Biochemist: How does an antibody grip a largely helical surface where charged side chains sit among greasy ones? That is the problem posed by this insertion element protein from Ferroglobus.

Target: MMCPHCKSIKTVKMGCYHTKSGERRQRYKCKNCGRTFVLNPIKPRNYPEEFKEMVVKAVVREGVGVRQASRIFKLSPNTVTAWVREFSKKRPEK

Starting antibody Fv: VH: QVQLQESGPGLVKPSETLSLTCTVSGGSMSGFNYSWIRQPPGKGLEWIGYISYIGYTKYNPSLRSRVTISVDTSKNQFSLKLSSVTAADTAVYYCARRSILDDLPPEERFIWGQGTMVTVSS VL: DIQMTQSPSSLSASVGDRVTITCQASQDIDDNLNWYQQKPGKAPKLLIYDADSLFTGVPSRFSGSGSGTDFTFTISSLQPEDIATYYCQQDFNGRTTFGLGTKVDIK

Predicted complex (target, then binder):
């Protein structure tokens, strides 16, 4: 396993953690630079703005929970959370 | 620290409308759902409904025809109106806040008011 | 609508006993289940959220477990101050339903 920071192959597994959706992620520690990392972290994706709006609308307007929206729209819970937070920052309190 | 406080008349006549207000202090209303819950004397807790900070509502089906929940963010308040009350509507009424998101500290996700007793009597 | 079946409706136990209360949901609610304690004349107090997570400041003798439809609340060593009624509450999809409650008394 290659460290994304220093490109060393001297890495070891150091346990797992569970995301809020219950997904298990393997952690690694680089013995060369000492940093920790997760293999293939969740990456931003380019989604049509209309799709993002539909997901946010389901959560904010229709009361769909974050974990339920994740299942329905086949998105990570982190992606749903990020989009809802983005919406909340843009909307001034009336 | 965010606090919720119920207010309104403690006595309501039968057939009239019960009207309560919950005032949110110490924080913004943005990003939360706001609920009303009641408890008749000696009985269990009954969810009445909620309103989102942007005005979307859901109601308990058994009460839906008589319930209106509204929000006024300029006053940091949300309210309950329950029409055509009877003695069966005598209860302690609680307001509560729940975060739409799951990644906040629990003490920010879940907040209850202390409750207010409403008696329906002639 | 989601039905919550809570049992038992009441129990009596001695100080130091392990107490177990169960809730069953009529459909899969994942981990969207909370446990509340209520003492007479007081508002409900959240003890356990998301099925198994301890609320801030709640003693570690309280715990929860389960997912899906079957949930368990446990007091590992009952204390005199634990005399109360306990409620489960499903919190799935914005709608909410409470169990009927379990009254816990000391022998």
């Amino acid at each position: 396993m290659m460290c994304p920071h220093c490109k060393s192959i001297k890495t070891v597994k150091m346990g797992c953690y569970h995301t809020k959706s219950g997904e298990r992620r393997q952690r690694y520690k680089c013995k060369n630079c000492g940093r920790t990392f997760v293999l293939n972290p969740i990456k931003p994706r380019n989604y049509p703005e209309e799709f993002k709006e539909m997901v946010v609308k389901a959560v904010v307007r229709e009361g769909v929970g974050v974990r339920q929206a994740s299942r329905i729209f086949k998105l990570s819970p982190n992606t749903v959370t990020a989009w809802v937070r983005e919406f909340s920052k843009k909307r001034p309190e009336k | 620290q965010v606090q919720l406080q119920e207010s309104g008349p403690g006595l309501v006549k039968p057939s009239e409308t019960l009207s309560l207000t919950c005032t949110v202090s110490g924080g913004s209303m943005s990003g939360f759902n706001y609920s009303w819950i009641r408890q008749p004397p000696g009985k269990g807790l009954e969810w009445i409904g909620y309103i989102s900070y942007i005005g979307y509502t859901k109601y308990n089906p058994s009460l839906r025809s008589r319930v209106t929940i509204s929000v006024d963010t300029s006053k940091n308040q949300f309210s309950l109106k329950l029409s055509s009350v009877t003695a069966a509507d005598t209860a302690v009424y609680y307001c509560a806040r729940r975060s739409i998101l799951d990644d906040l500290p629990p003490e920010e996700r879940f907040i209850w008011g202390q409750g207010t007793m409403v008696t329906v009597s002639s | 609508d989601i039905q919550m079946t809570q049992s038992p409706s009441s129990l009596s136990a001695s100080v130091g006993d392990r107490v177990t209360i169960t809730c069953q949901a009529s459909q899969d609610i994942d981990d969207n289940l909370n446990w509340y304690q209520q003492k007479p004349g007081k508002a409900p107090k959240l003890l356990i959220y998301d099925a198994d997570s301890l609320f801030t400041g709640v003693p570690s003798r309280f715990s929860g477990s389960g997912s899906g439809t079957d949930f368990t609340f446990t007091i590992s060593s009952l204390q005199p101050e634990d005399i109360a009624t306990y409620y489960c509450q499903q919190d799935f999809n914005g709608r909410t339903t409470f169990g009927l409650g379990t009254k816990v008394d000391i022998k």

Structural biologist: It has to bury the greasy parts without stranding charges away from water. Every structure here, and every verdict on binding, is computed rather than measured. HC and LC mark the antibody's heavy and light chains, each numbered sequentially.

Biochemist: The first round is LC Phe92Leu, in CDR-L3. Is binding preserved?

Structural biologist: The starting design has no reliable pose, so I can't assign the phenylalanine a partner. Predicted binding is essentially unchanged. The variant's placement is uncertain too, and the start remains the baseline.

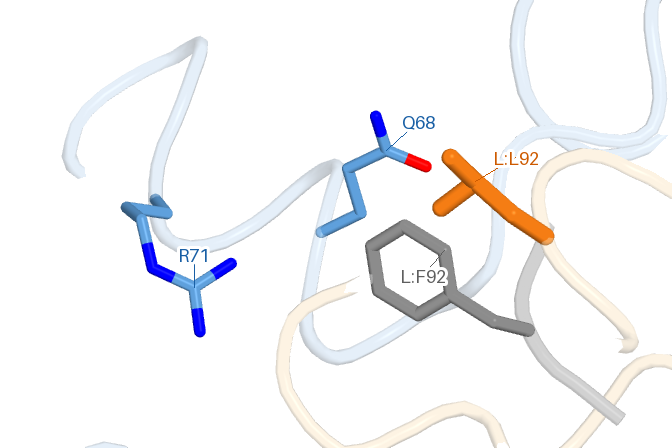
LC Phe92Leu near target Gln68 and Arg71, with the old side chain gray, the new one orange and target residues blue. Here and below, any dashes link polar atoms that lie close in one sampled model; the discussion ignores those that don't recur across predictions.

Biochemist: Is HC Ser30Arg, in CDR-H1, harmful or helpful?

Structural biologist: The serine's contacts are likewise unknown, and the prediction is neither. Adding a long, positive side chain leaves the docking unresolved, so the serine stays.

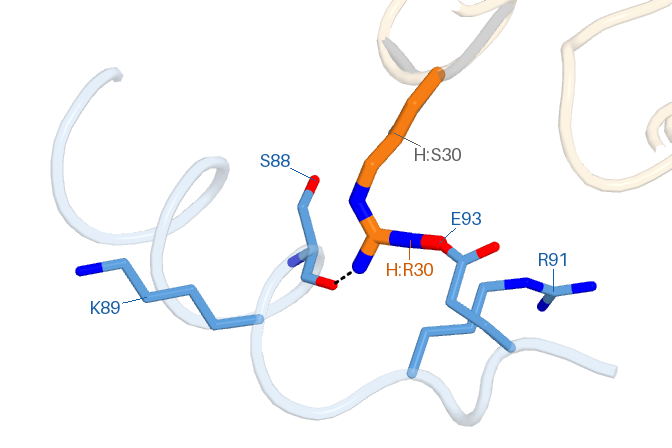
HC Ser30Arg near target Ser88, Lys89, Arg91 and Glu93, with the old binder laid onto the new pose.

Biochemist: Does HC Ser28Gly, in the same loop, improve binding?

Structural biologist: This serine has no assignable partner either. Computed binding is neither better nor worse. Removing the side chain yields no dependable pose, and the baseline stands.

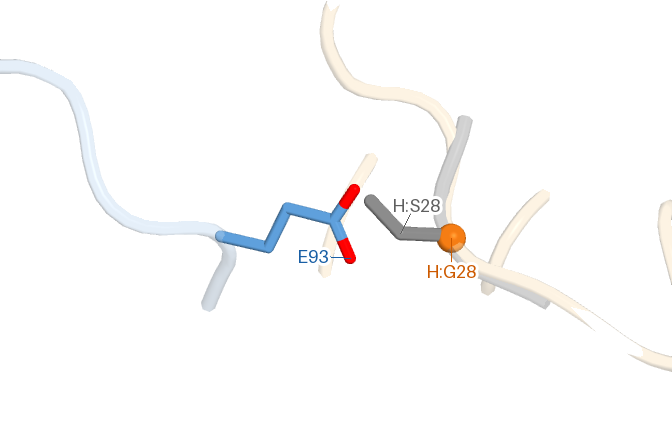
HC Ser28Gly near target Glu93.

Biochemist: Is binding preserved with HC Met29His, between those serines?

Structural biologist: I can't say what the methionine touches. Modelled binding stays about where it is. The more polar histidine doesn't settle the complex and isn't kept.

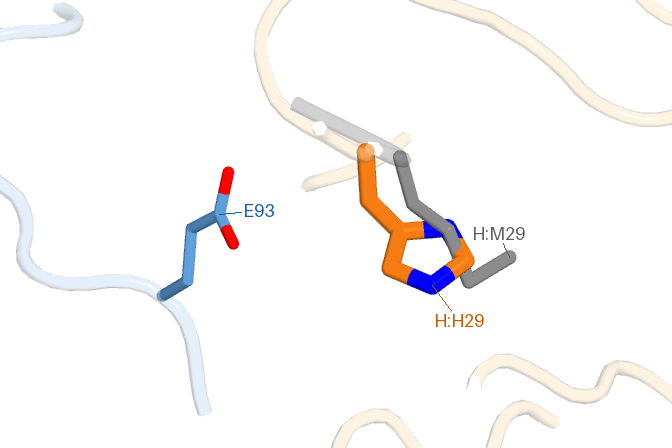
HC Met29His near target Glu93, with the old binder laid onto the new pose.

Biochemist: Does HC Gly31Leu, also in CDR-H1, help or harm?

Structural biologist: The glycine has no side chain and no established contact. The mutation is predicted to help greatly. A credible pose emerges, with the leucine resting against target Ser88. It probably supplies packing surface while making the loop less flexible. This becomes the baseline.

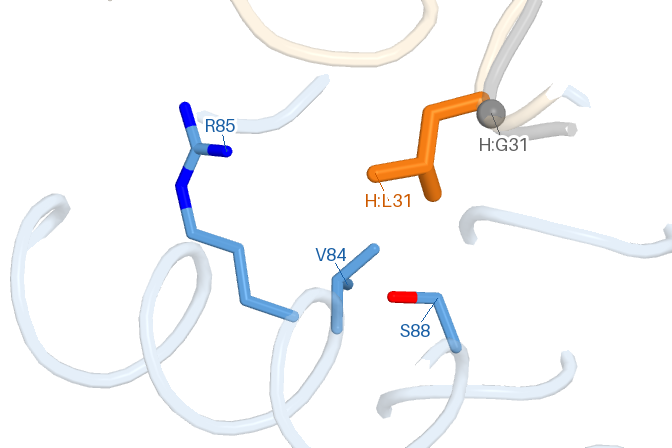
HC Gly31Leu near target Val84, Arg85 and Ser88.

Biochemist: Is HC Tyr56Arg, in CDR-H2, an improvement on that?

Structural biologist: The tyrosine lies against target Arg61 and hydrogen-bonds to it. Predicted binding is no better and no worse. The arginine only grazes target Arg61 and Glu62, while HC Tyr53 gains packing on target Val60, which may compensate. The tyrosine stays.

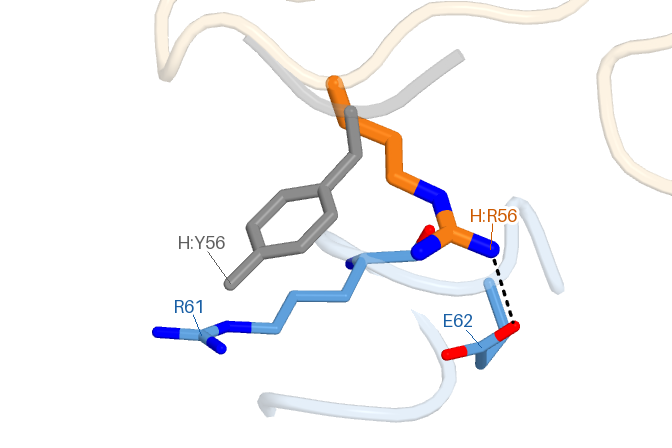
HC Tyr56Arg near target Arg61 and Glu62.

Biochemist: Is binding preserved with HC Ile54Leu, in the same loop?

Structural biologist: The isoleucine sits against target Val60 and Arg91. Binding is predicted to be preserved and improved. Leucine keeps target Val60 and trades Arg91 for Phe87. Moving the branch one carbon outward seems to fit that hydrophobic pair better. The baseline now carries both new leucines.

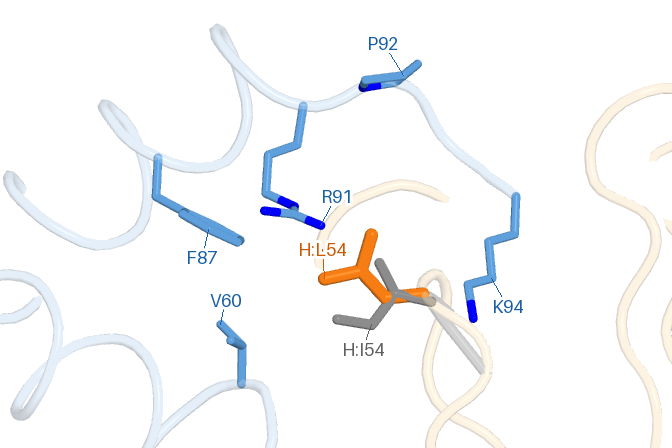
HC Ile54Leu near target Val60, Phe87, Arg91, Pro92 and Lys94.

Biochemist: Is LC Phe92Met harmful or helpful?

Structural biologist: In this baseline the phenylalanine leans on target Gln68. The mutation is neither, by the prediction. Methionine reaches the same residue, suggesting that an aromatic ring is unnecessary. The baseline is unchanged.

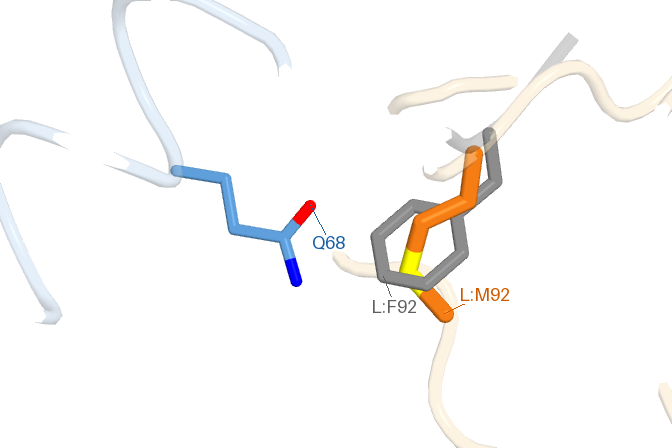
LC Phe92Met near target Gln68.

Biochemist: Does HC Leu31Phe represent an improvement?

Structural biologist: The leucine contacts target Ser88. No, the prediction is a regression. The ring spreads over target Val84, Arg85 and Ser88, HC Tyr53 gains a hydrogen bond to that serine, and HC Lys58 meets target Glu62. But HC Ser30 and Thr73 lose contacts with target Glu93, and HC Leu101 loses target Thr81. The extra bulk may unsettle its neighbors, so leucine stays.

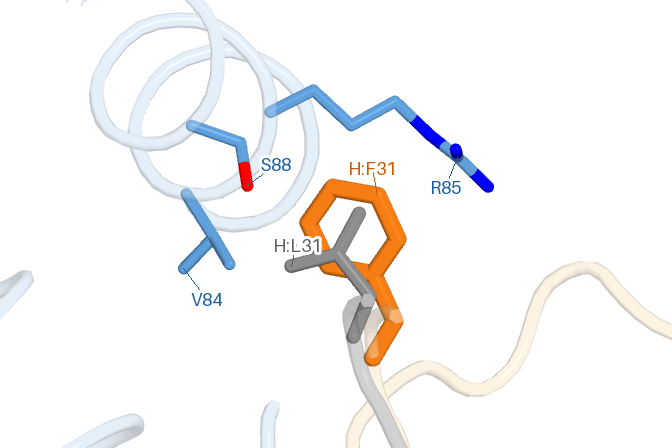
HC Leu31Phe near target Val84, Arg85 and Ser88.

Biochemist: Does binding hold up with HC Tyr53Leu, in CDR-H2?

Structural biologist: The tyrosine only brushes target Val60, Phe87, Ser88, Glu93 and Lys94. Predicted binding is sharply reduced. Leucine settles against target Glu93 and the pose shifts: HC Thr73 loses that glutamate, while HC Tyr56 and Lys58 gain packing on target Val60 and Glu62, respectively. The tyrosine, which is retained, may be a spacer that sets the docking geometry.

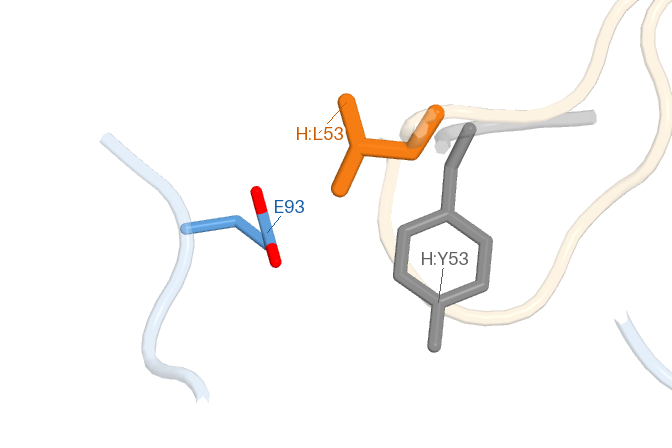
HC Tyr53Leu near target Glu93, with the old binder laid onto the new pose.

Biochemist: Does LC Phe92Leu help or harm on the present baseline?

Structural biologist: The phenylalanine's partner is still target Gln68. The computed answer is neither. Leucine makes no lasting contact, and HC Thr73 slips off target Glu93, so both contacts look dispensable. The mutation isn't carried forward.

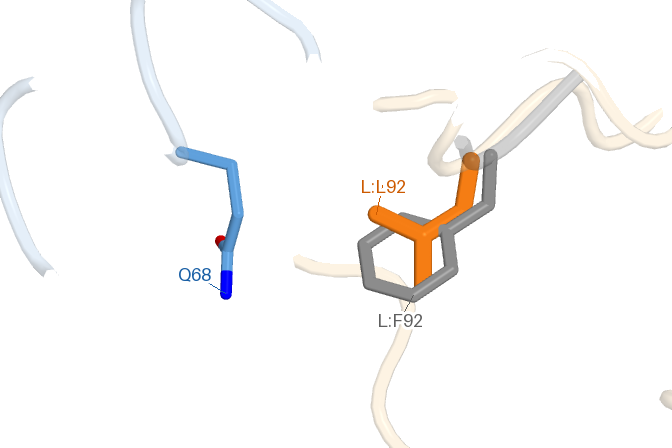
LC Phe92Leu near target Gln68.

Biochemist: Is HC Ile100Tyr, in CDR-H3, an improvement?

Structural biologist: The isoleucine lightly touches target Val59 and Val66. No, it's a large predicted regression, and the antibody can no longer be placed reliably. Perhaps a big ring with a hydroxyl can't fit beside those valines, though there are no contacts to confirm that. Isoleucine stays.

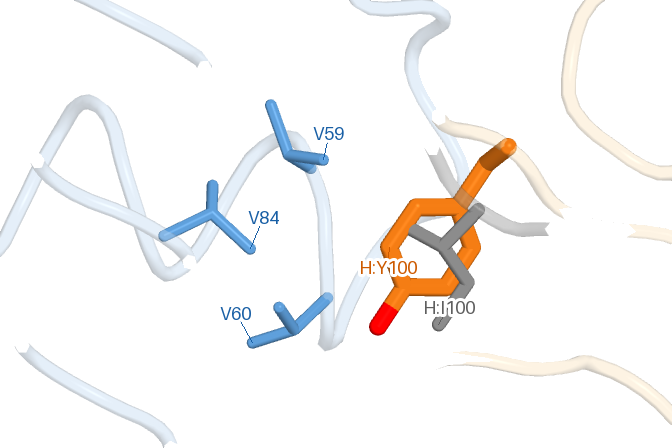
HC Ile100Tyr near target Val59, Val60 and Val84, with the variant laid onto the earlier design's pose.

Biochemist: Is binding preserved with LC Asp31Asn, in CDR-L1?

Structural biologist: The aspartate forms a salt bridge with target Arg67. Yes, modelled binding is essentially preserved. Asparagine still lies against that arginine, and LC Asp30 picks up a salt bridge to it, plausibly covering the loss. The baseline keeps its aspartate.

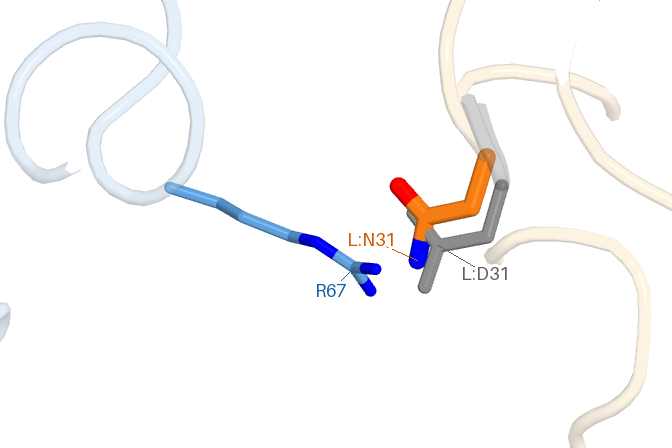
LC Asp31Asn near target Arg67.

Biochemist: Is HC Leu101Asp, in CDR-H3, harmful or helpful?

Structural biologist: The leucine nestles against target Thr81, Val84 and Arg85. The mutation is predicted to be very harmful, and no trustworthy pose remains. Even beside an arginine, this spot seems to need nonpolar bulk, and burying a carboxylate is costly. Leucine is retained.

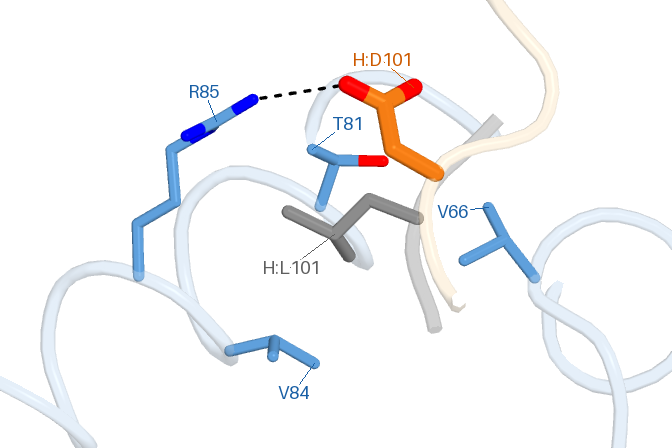
HC Leu101Asp near target Val66, Thr81, Val84 and Arg85.

Biochemist: Does HC Asp103Gln, further along that loop, improve binding?

Structural biologist: The aspartate makes a salt bridge with target Arg85. No, computed binding is far worse. Glutamine instead hydrogen-bonds to target Asn78 and touches Thr81. Those neutral contacts apparently can't replace the charge pair, so the baseline stands.

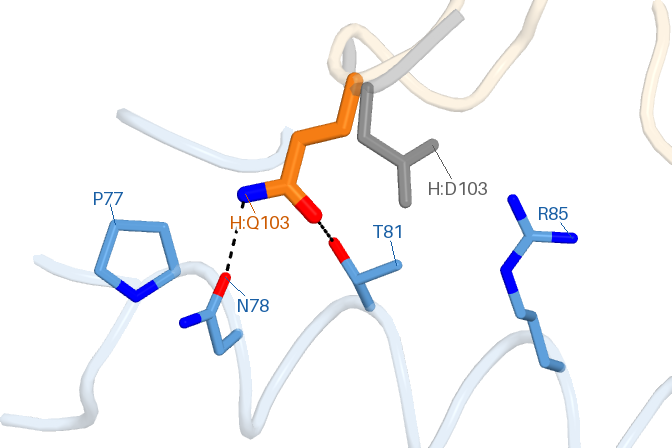
HC Asp103Gln near target Pro77, Asn78, Thr81 and Arg85.

Biochemist: Is binding preserved in the HC Leu54Trp variant?

Structural biologist: The leucine packs against target Val60 and Phe87. No, it's predicted to be reduced. Tryptophan keeps both and adds target Ser88. HC Tyr56 and Lys58 gain packing on target Val60 and Glu62, while HC Thr73 loses target Glu93. The contacts don't clearly explain the drop, though the ring may be oversized. Leucine stays.

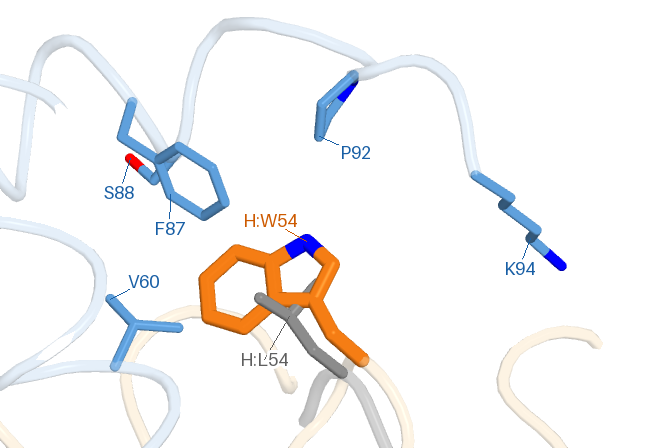
HC Leu54Trp near target Val60, Phe87, Ser88, Pro92 and Lys94.

Biochemist: Does HC Asp103Pro help or harm?

Structural biologist: Again the aspartate starts out paired with target Arg85. The predicted harm is large. Proline finds no steady partner and isn't kept. It may distort the loop, but the lost salt bridge would explain both this result and the glutamine's.

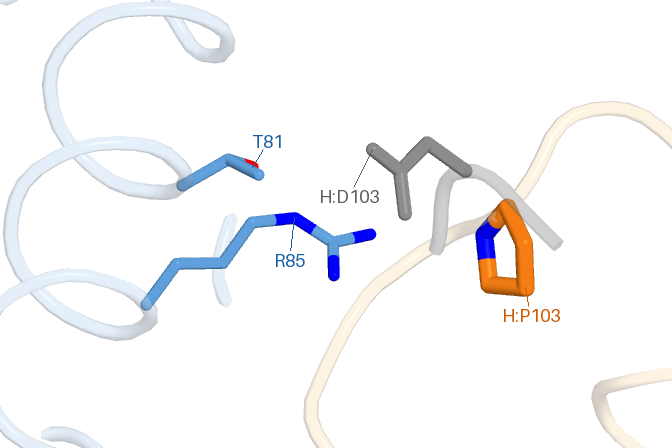
HC Asp103Pro near target Thr81 and Arg85.

Biochemist: Which design comes out best overall?

Structural biologist: The one carrying HC Gly31Leu and HC Ile54Leu. Its predicted binding is far better than the start's, though its interface is modelled with only moderate confidence.

Final design: VH: QVQLQESGPGLVKPSETLSLTCTVSGGSMSLFNYSWIRQPPGKGLEWIGYISYLGYTKYNPSLRSRVTISVDTSKNQFSLKLSSVTAADTAVYYCARRSILDDLPPEERFIWGQGTMVTVSS VL: DIQMTQSPSSLSASVGDRVTITCQASQDIDDNLNWYQQKPGKAPKLLIYDADSLFTGVPSRFSGSGSGTDFTFTISSLQPEDIATYYCQQDFNGRTTFGLGTKVDIK

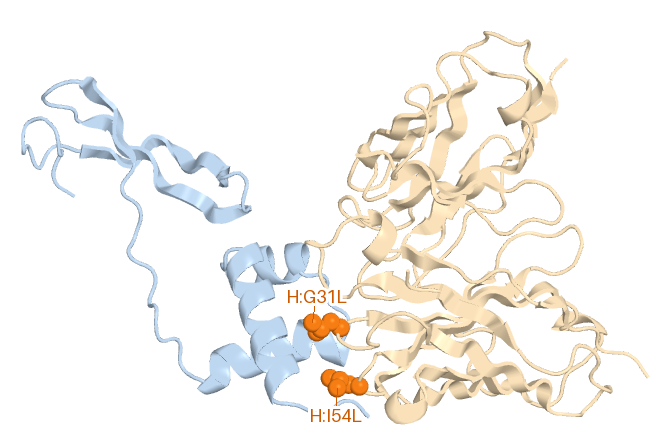
The whole final complex, with the target pale blue, the binder pale orange and the side chains of HC Leu31 and Leu54 as orange spheres.

Biochemist: So what does this target want from a binder?

Structural biologist: The predictions favor medium-sized aliphatic side chains at three places: HC Leu31 on target Ser88, HC Leu54 on target Val60 and Phe87, and HC Leu101 on target Thr81, Val84 and Arg85.

They also favor carboxylates facing the target's arginines, most clearly HC Asp103 at target Arg85. Target Arg67 pairs with HC Asp102, LC Asp31 and LC Asp50, a redundancy that may explain why LC Asp31 can be neutralized, and target Arg71 pairs with LC Asp30. Hydrogen bonds round out the modelled interface, from HC Ser28 and Ser30 to target Glu93, and from HC Lys58, HC Thr73 and LC Gly94 to the target's backbone.

HC Tyr56 and LC Phe92 tolerate the replacements tried, whereas HC Tyr53 and Ile100 are best kept despite their light contacts. The predictions argue against glycine at HC 31, large aromatic rings at HC 31, 54 or 100, a carboxylate at HC 101, and losing the charge at HC 103. Here they appear to reward a side chain that fits over one that merely touches more.